Mutating a minibinder against a bifunctional nuclease family protein

Target, a Planctomycetota bifunctional nuclease family protein, possibly a single domain: MALVAAKLSKVMVLDNKTYHTIFIEEAGGAKRHFPIEIGLFEAVALIRKLDGEDTLRPMTHDLMQNVVSALGGSIKEVHITELKNATFFAEVVIETEDGEVTVDARPSDALVLAASAKVDLFVDDSVFQASMTV

Starting binder and first template: EEEETFDLLVERGSGIEARAEVRRDRRTGELSLVLPYRFDGRPSTLYVYDLNDGAADAEDEEYEERGDELIDAALDYVEAEAERERRR

Predicted structure:
Amino acid sequence: MALVAAKLSKVMVLDNKTYHTIFIEEAGGAKRHFPIEIGLFEAVALIRKLDGEDTLRPMTHDLMQNVVSALGGSIKEVHITELKNATFFAEVVIETEDGEVTVDARPSDALVLAASAKVDLFVDDSVFQASMTV
Amino acid sequence: EEEETFDLLVERGSGIEARAEVRRDRRTGELSLVLPYRFDGRPSTLYVYDLNDGAADAEDEEYEERGDELIDAALDYVEAEAERERRR
């Protein structure tokens, strides 16, 4: 497993669809990129975080971050770890007093949390390789 | 800090007719695009947020090039979505 720094490069929302597309791009090097399809609720949550929450706030992801903080932890970073059978896998890395804890998560939730907490995104190199052949 | 906008009418050989409205956030250099379009008489709107940090002090020509690239990417995307819908 070789994690590579990445970022959200674009969010595309169609008004008449149930799925929407986000693009993840490698931060350096070859600037590889791939799309992830996410649901409307998660797309809206992501956009509102990017717009600075001037409208209705997504309470769920804010609550998740608040719960982590209330327990004495903080979100450190998020990972997209695997692409298997057209499904992306992700994890949220939480720093605690006793070290790091990783939590399995849907990519959509992990990405909203990364945007909300303003933390770095990393993608396993195998995900970039697999997305280029799919 | 003002958003700057410009509109562009675009037609593609695919049959897509669109009106592109590009907005620039002068503080971040981020671009956004609202793309109302028609395909087979059916209206839709694509919203695009380009999160790549541009230089906030970039010259207007660089901004226009990034905007043109964003419009092209958006049109490519909606064309691909239209083709996917044809596949039943």
């Amino acid at each position: 497993m070789a994690l590579v720094a990445a970022k959200l490069s674009k969010v595309m929302v169609l008004d008449n669809k149930t799925y929407h597309t986000i693009f993840i791009e490698e931060a350096g090097g070859a600037k590889r990129h791939f799309p992830i399809e996410i649901g409307l609720f998660e797309a809206v949550a992501l956009i509102r975080k990017l717009d600075g929450e001037d409208t209705l706030r997504p309470m769920t992801h804010d609550l998740m971050q608040n719960v982590v903080s209330a327990l004495g932890g903080s979100i450190k970073e998020v990972h997209i770890t695997e692409l298997k059978n057209a499904t992306f896998f992700a994890e949220v890395v939480i720093e605690t007093e006793d070290g790091e804890v990783t939590v399995d998560a849907r990519p959509s939730d992990a990405l909203v949390l990364a945007a909300s907490a303003k933390v770095d995104l990393f993608v396993d190199d195998s995900v970039f390789q697999a997305s280029m052949t799919v | 800090e003002e958003e700057e906008t410009f509109d562009l009418l675009v037609e593609r050989g695919s049959g897509i007719e669109a009106r592109a409205e590009v907005r620039r956030d002068r503080r971040t250099g981020e671009l956004s695009l609202v793309l109302p379009y028609r395909f087979d008489g059916r209206p839709s709107t694509l919203y695009v947020y380009d999160l790549n940090d541009g230089a906030a002090d970039a010259e207007d020509e660089e901004y226009e090039e990034r905007g043109d690239e964003l419009i092209d990417a958006a049109l490519d995307y909606v064309e691909a979505e239209a083709e996917r819908e044809r596949r039943r």

None of these binders was made or tested, so all structures and outcomes are predictions.

1. The first candidate carried Thr45→Phe/Leu51→Trp. Thr45 had hydrogen-bonded to target Asp15, while Leu51 lay against target Leu8, Ser9 and Leu50. The modelled interface was about as stable as before, and the template stayed. Phe45 rested on Asp15, and Trp51 also reached target Lys10, Val11 and Leu46. Both kept their backbone pairing with the target, which may explain why larger side chains were tolerated.

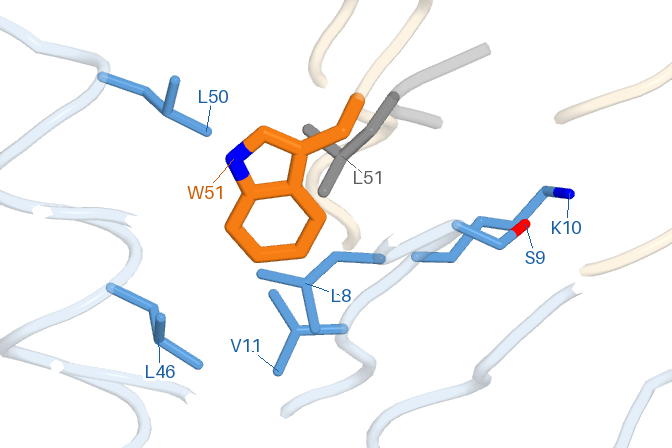
Leu51→Trp, with the old side chain gray, the new one orange, and target Leu8, Ser9, Lys10, Val11, Leu46 and Leu50 blue. Only one of the repeated predictions is pictured each time, with dashes for its possible hydrogen bonds; the discussion ignores those that don't recur across predictions.

2. Next came Glu64→Arg, at a helix position with no lasting target contact. Predicted binding was essentially unchanged, so the mutation was set aside. Arg64 made no contact either, and the reversed charge was probably too distant to matter.

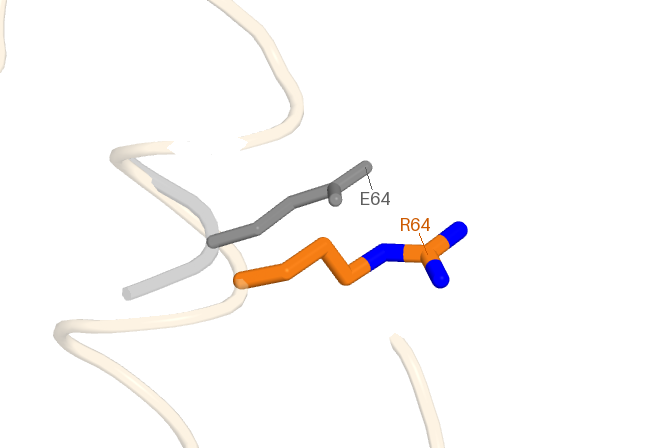
Glu64→Arg, with no target residue near enough to show.

3. Tyr37→Val/Leu46→Tyr/Leu51→Gly replaced side chains that had touched target Leu14, Met12/Leu14 and Leu8/Ser9/Leu50, respectively. In the computed complex, this candidate bound far less favorably than the template and was dropped. It had no reliable binding position. Disturbing several hydrophobic contacts at once was the likely cause, though no single mutation could be blamed.

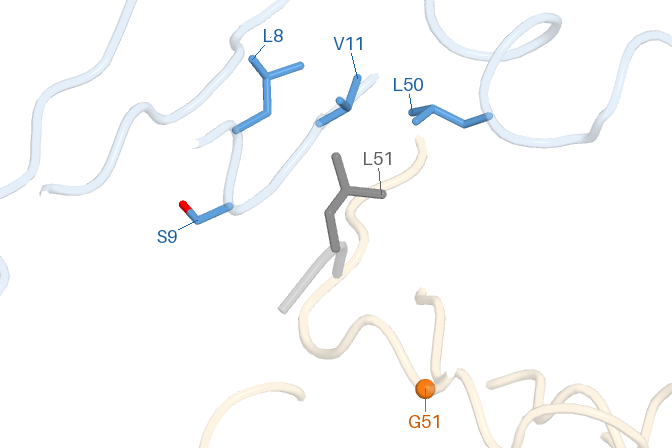
Leu51→Gly, laid onto the template's pose, beside target Leu8, Ser9, Val11 and Leu50.

4. In Tyr47→Leu/Tyr77→Trp, the first residue had paired its backbone with target Val13. The second had covered target Met12, Leu14 and Thr21 and hydrogen-bonded to Thr21. The mutations made the binder's predicted binding worse and were not kept. Leu47 preserved the pairing, while Trp77 retained the packing but lost the hydrogen bond. Either the bulkier ring at 77 or the missing ring at 47 may have spoiled the fit.

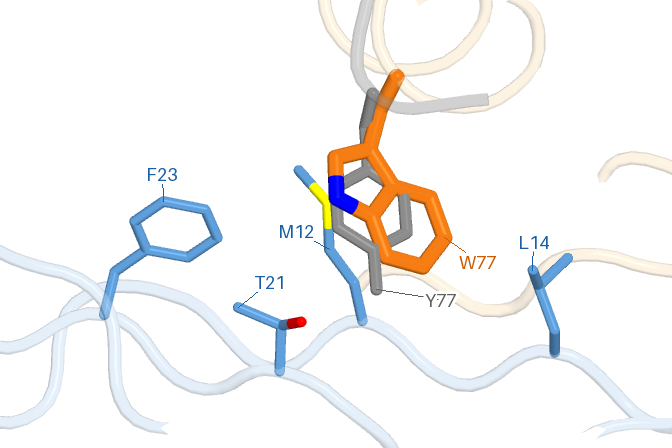
Tyr77→Trp beside target Met12, Leu14, Thr21 and Phe23.

5. Asn52→Arg/Leu70→Asn/Glu85→Trp altered residues that had, respectively, hydrogen-bonded to target Lys7, leaned on Lys10 and formed a salt bridge with Lys17. The candidate was expected to bind worse and was discarded. Arg52 brought positive charge near Lys10, Asn70 only grazed that lysine, and Trp85 found no partner. Together they seemed poorly suited to this lysine-rich stretch of the target.

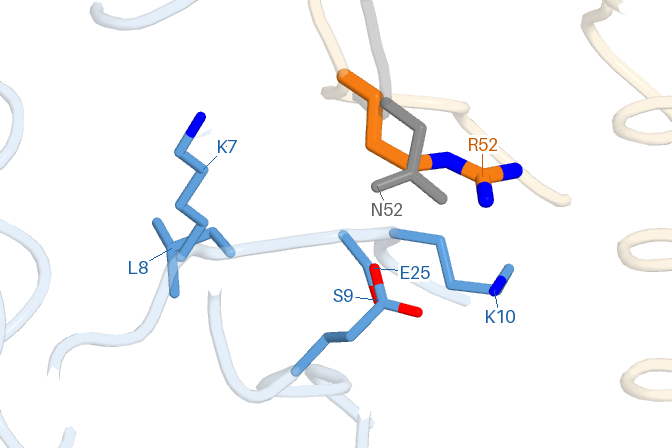
Asn52→Arg near target Lys7, Leu8, Ser9, Lys10 and Glu25.

6. Before Tyr37→Lys/Asp50→Phe, Tyr37 had rested on target Leu14 and Asp50 had brushed target Ser9 and Lys10. The pair greatly weakened predicted binding and was rejected. No dependable pose emerged. A charge beside hydrophobic Leu14, or a large ring beside polar Ser9 and Lys10, could have been responsible.

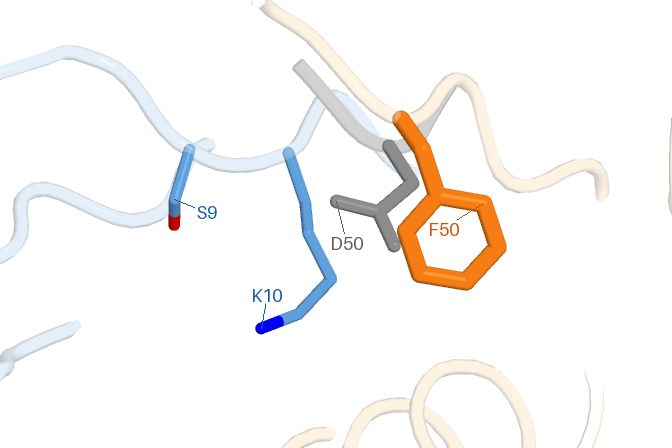
Asp50→Phe beside target Ser9 and Lys10.

7. Leu51→Glu/Asn52→His/Glu81→Gln changed the loop that met target Lys7, Leu8, Ser9 and Leu50, plus a helix residue that touched target Leu14 and Tyr19 and lay near Glu37. The resulting interface was predicted to be less stable, and the template stayed. Glu51 kept its backbone bond to Ser9 but packed only against Leu8, His52 lost contact, and Gln81 hardly reached Leu14. These losses apparently outweighed any relief of repulsion from Glu37.

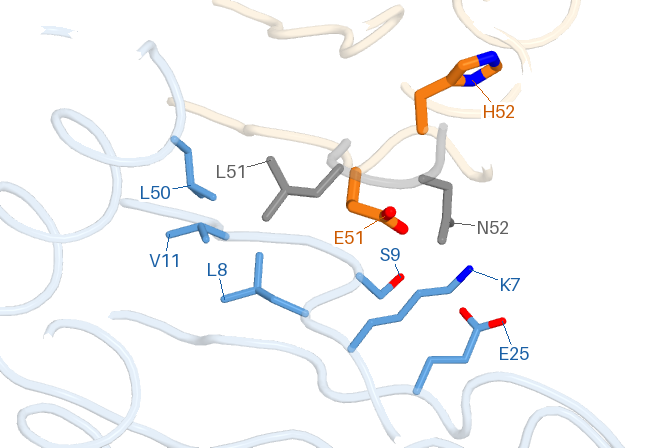
Leu51→Glu/Asn52→His near target Lys7, Leu8, Ser9, Val11, Glu25 and Leu50.

8. Glu30→Lys/Ser44→Ala came next. Glu30 had no regular partner, and Ser44 had hydrogen-bonded to target Asn16. The mutations helped predicted binding, and this candidate became the template. Lys30 formed a salt bridge with target Asp51 and a hydrogen bond to the backbone of target Leu50, while Ala44 only skimmed target Asp15 and Asn16. Supplying a positive partner for Asp51 was the likelier benefit, although neither mutation was tried alone.

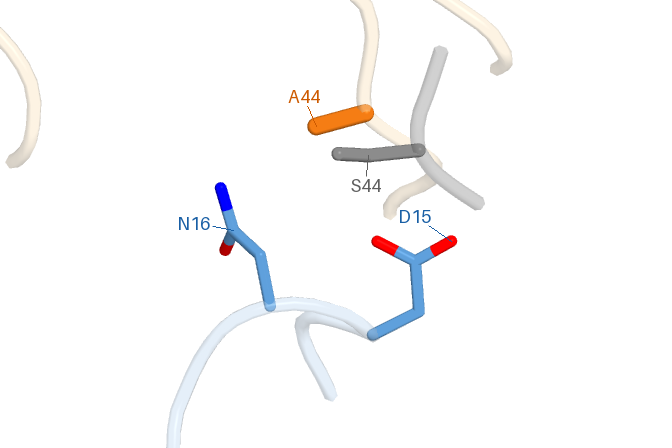
Ser44→Ala beside target Asp15 and Asn16.

9. Ala74→Val enlarged a helix residue that had just reached target Met12. In the model, this variant bound far less favorably than the template and was dropped. Val74 still only grazed Met12, and binder Glu81 slipped off target Leu14. These small changes did not explain so large a loss. The branched side chain, less suited to a helix than alanine, may have disturbed how the helix sat.

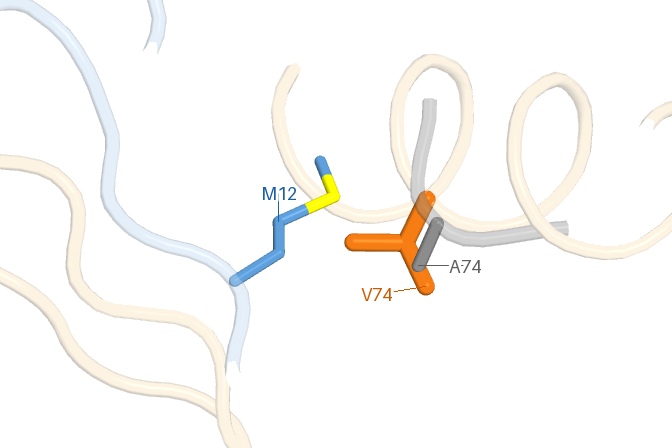
Ala74→Val beside target Met12.

10. Glu2→Arg reversed a charge in the binder's first strand, where there had been no steady target contact. It made no appreciable difference to predicted binding and was not kept. Arg2 likewise found no partner, suggesting that added positive charge did little away from the interface.

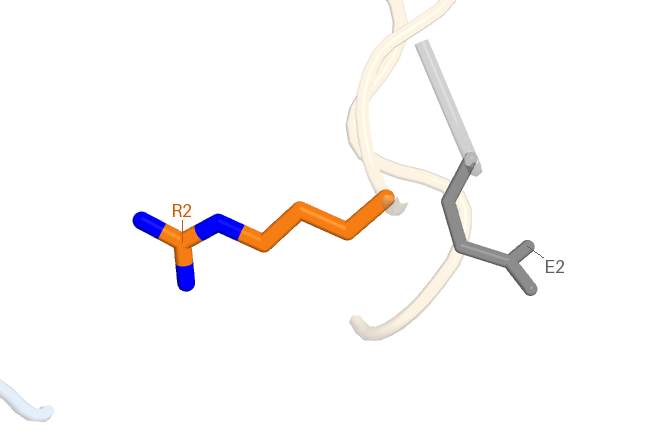
Glu2→Arg, with no target residue close enough to draw.

11. In Leu46→Tyr/Leu51→Ser/Ala80→Phe, Leu46 had covered target Met12 and Leu14, Leu51 had lain along target Leu8 to Val11 and Leu50, and Ala80 had no partner. This candidate was computed to bind far worse and was discarded. It settled into no trustworthy pose. Like candidate 3, it combined Tyr46 with a small residue at 51, casting suspicion on both without separating them.

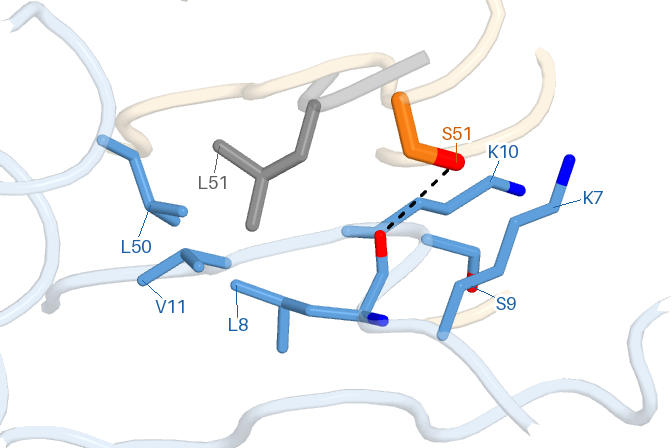
Leu51→Ser near target Lys7, Leu8, Ser9, Lys10, Val11 and Leu50.

12. Phe6→Leu/Asp25→Ser/Leu51→Asn changed two residues without steady target contacts, along with the leucine lying against target Leu8 to Val11 and Leu50. The combination strengthened predicted binding and became the template. Asn51 kept the Ser9 backbone pairing, still touched Leu8, Ser9 and Leu50, and added a hydrogen bond to the Leu8 backbone. Ser25 and binder Thr28 hydrogen-bonded to target Asp51, and binder Arg27 formed a salt bridge with it. Removing the negative Asp25 may have let this loop approach, while Leu6 made no contact. The credit could not be divided.

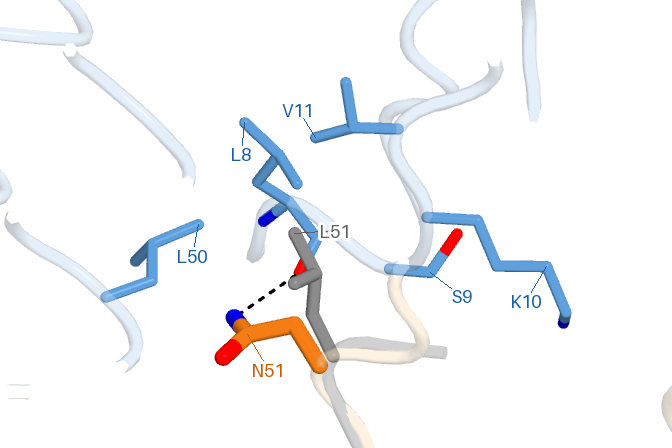
Leu51→Asn beside target Leu8, Ser9, Lys10, Val11 and Leu50.

13. Before Asn52→Asp/Tyr77→Phe, Asn52 only brushed target Ser9, while Tyr77 covered target Met12, Thr21 and Phe23 and hydrogen-bonded to Thr21. The modelled interface was about as stable as before, so the template stayed. Asp52 remained peripheral, and Phe77 kept the packing without the hydrogen bond. The ring therefore seemed more important than its hydroxyl.

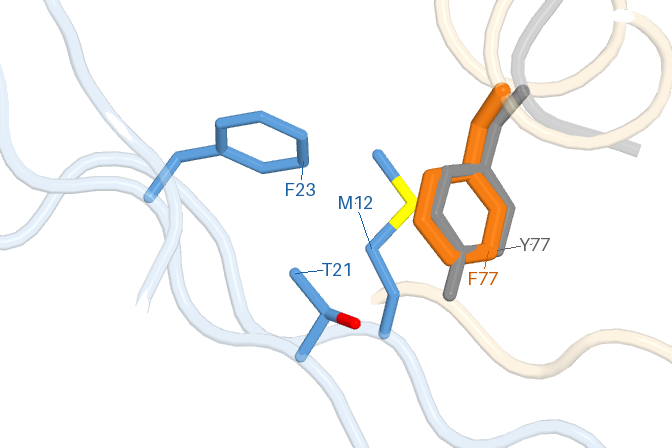
Tyr77→Phe against target Met12, Thr21 and Phe23.

14. Glu3→Arg/Tyr77→Phe paired the same substitution over target Met12, Thr21 and Phe23 with one at a position lacking contacts. Predicted binding hardly changed, and neither was kept. Arg3 found no partner and Phe77 preserved the packing, again suggesting that the hydroxyl was dispensable.

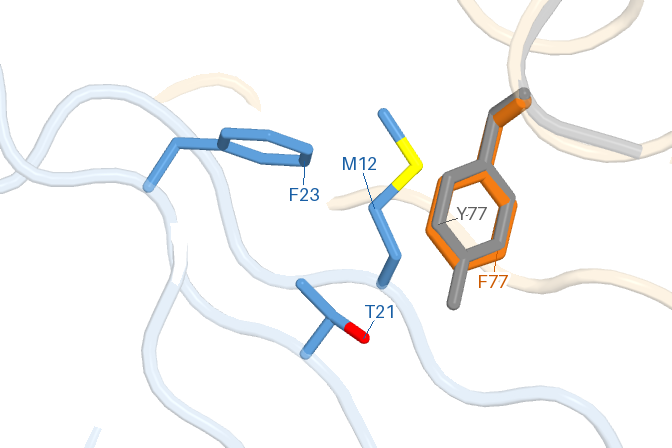
Tyr77→Phe in candidate 14, beside target Met12, Thr21 and Phe23.

15. In Arg27→Asn/Ala73→Gly, Arg27 had held target Asp51 through a salt bridge and a hydrogen bond to its backbone, and Ala73 had grazed target Lys10 and Met12. In the computed complex, the candidate bound about as favorably as the template, which was retained. Asn27 only brushed Asp51, and Gly73 lost contact. The binder's other partners for Asp51 may have made the arginine redundant.

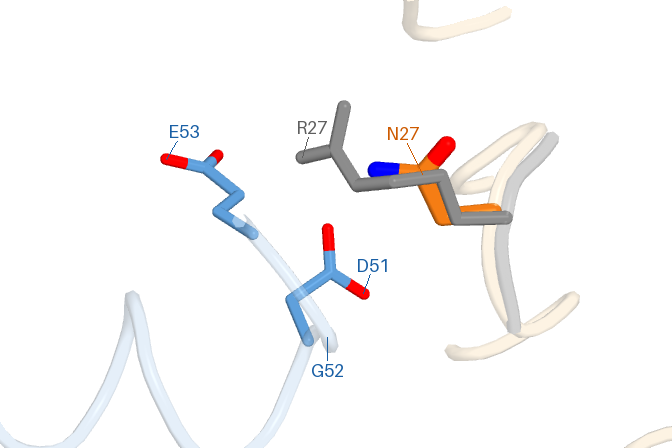
Arg27→Asn near target Asp51, Gly52 and Glu53.

16. Tyr77→Val replaced the ring that spanned target Met12, Thr21 and Phe23. It made predicted binding worse and was rejected. Val77 reached only Met12, and binder Leu46 lost its own contact with that methionine. Since phenylalanine had been tolerated, the loss probably came from reduced coverage of this patch rather than the missing hydroxyl.

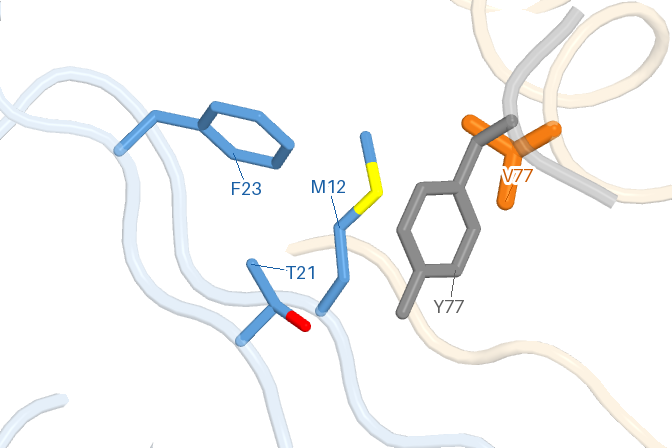
Tyr77→Val beside target Met12, Thr21 and Phe23.

17. Glu4→Val changed a first-strand residue with no lasting target contact. The variant was predicted to bind better and became the template. Val4 made no contact either, so the interface offered no explanation. Valine favors strands and may have steadied the binder's fold.

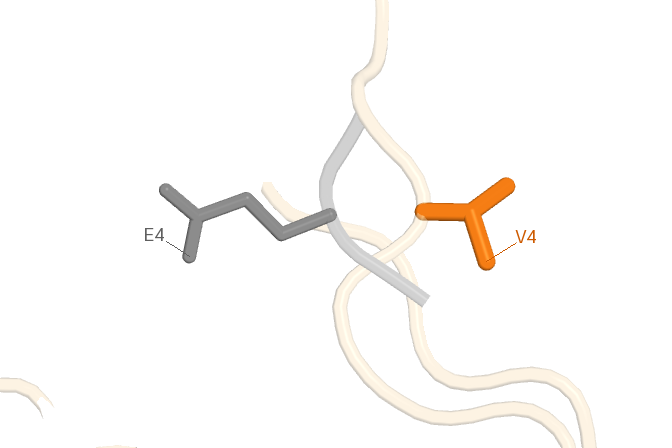
Glu4→Val, with no target residue within drawing range.

18. Asn51→Glu replaced the residue that hydrogen-bonded to the backbone of target Leu8 and touched Ser9 and Leu50. It weakened predicted binding and was dropped. Glu51 kept the packing and the Ser9 pairing but lost the Leu8 bond, probably because a carboxylate cannot donate a hydrogen bond as an amide can. Binder Ser25, Arg27 and Thr28 also lost bonds to target Asp51.

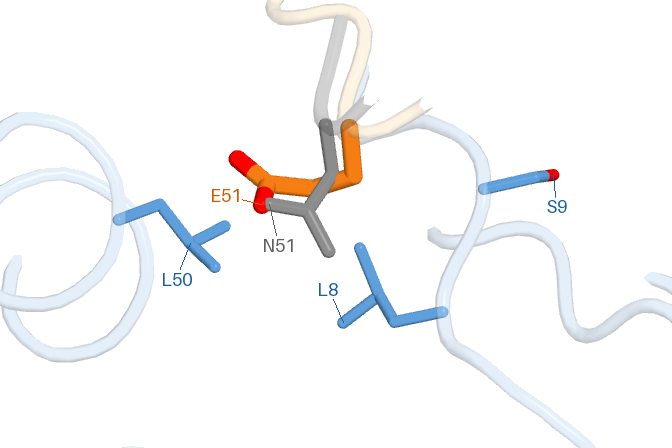
Asn51→Glu beside target Leu8, Ser9 and Leu50.

19. Asn51→Leu/Ala56→Pro changed that same partner of target Leu8, along with a loop residue lacking contacts. The interface was predicted to be less stable, and the template stayed. Leu51 regained target Lys10 and Val11 but lost the Leu8 hydrogen bond, and binder Ser25 and Thr28 released target Asp51. The polar bonds may have been worth more than the extra packing, although Pro56, which made no contact, could have contributed by stiffening the loop.

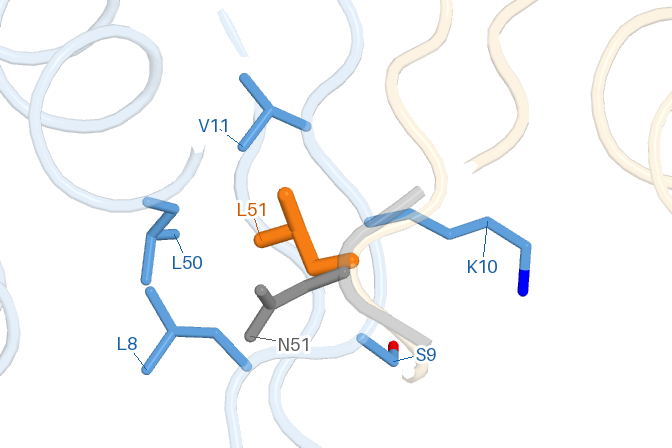
Asn51→Leu beside target Leu8, Ser9, Lys10, Val11 and Leu50.

The best design was candidate 17, which carried Glu4→Val/Phe6→Leu/Asp25→Ser/Glu30→Lys/Ser44→Ala/Leu51→Asn. It was predicted to bind far better than the starting binder, with a confidently modelled interface.

Final binder: EEEVTLDLLVERGSGIEARAEVRRSRRTGKLSLVLPYRFDGRPATLYVYDNNDGAADAEDEEYEERGDELIDAALDYVEAEAERERRR

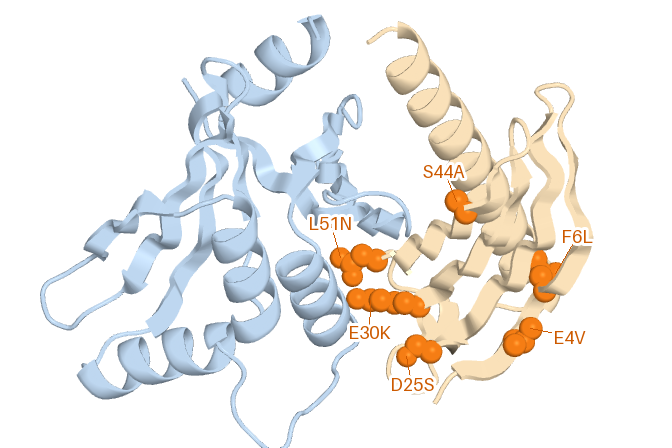
The final complex, with the target pale blue, the binder pale orange, and side chains that differ from the start as orange spheres.

For this target, the predictions favored a backbone running alongside its exposed strand, with binder positions 45, 47, 49 and 51 paired to target Asp15, Val13, Val11 and Ser9. Hydrophobic side chains covered the neighboring surface: binder Tyr37, Leu46 and Val48 lay over target Met12 and Leu14, and Tyr47 and Tyr49 met target Ile47. Position 77 suited tyrosine or phenylalanine against target Met12, Thr21 and Phe23, and position 74 suited a small alanine.

Around target Asp51, the predictions favored hydrogen-bond donors and positive charge over acidic residues. Binder Ser25, Arg27, Thr28, Lys30 and Tyr49 surrounded that site, though Arg27 appeared replaceable. Asparagine at binder position 51 supplied a neutral amide for the backbone of target Leu8.

The clearest mutations to avoid were valine at 74 or 77 and glutamate at 51. Replacing Tyr37 or Leu46, shrinking position 51 to glycine or serine, and placing arginine near target Lys10 also fared poorly, but only ever in combination with other mutations. Swapping distant glutamates for arginine brought no predicted gain.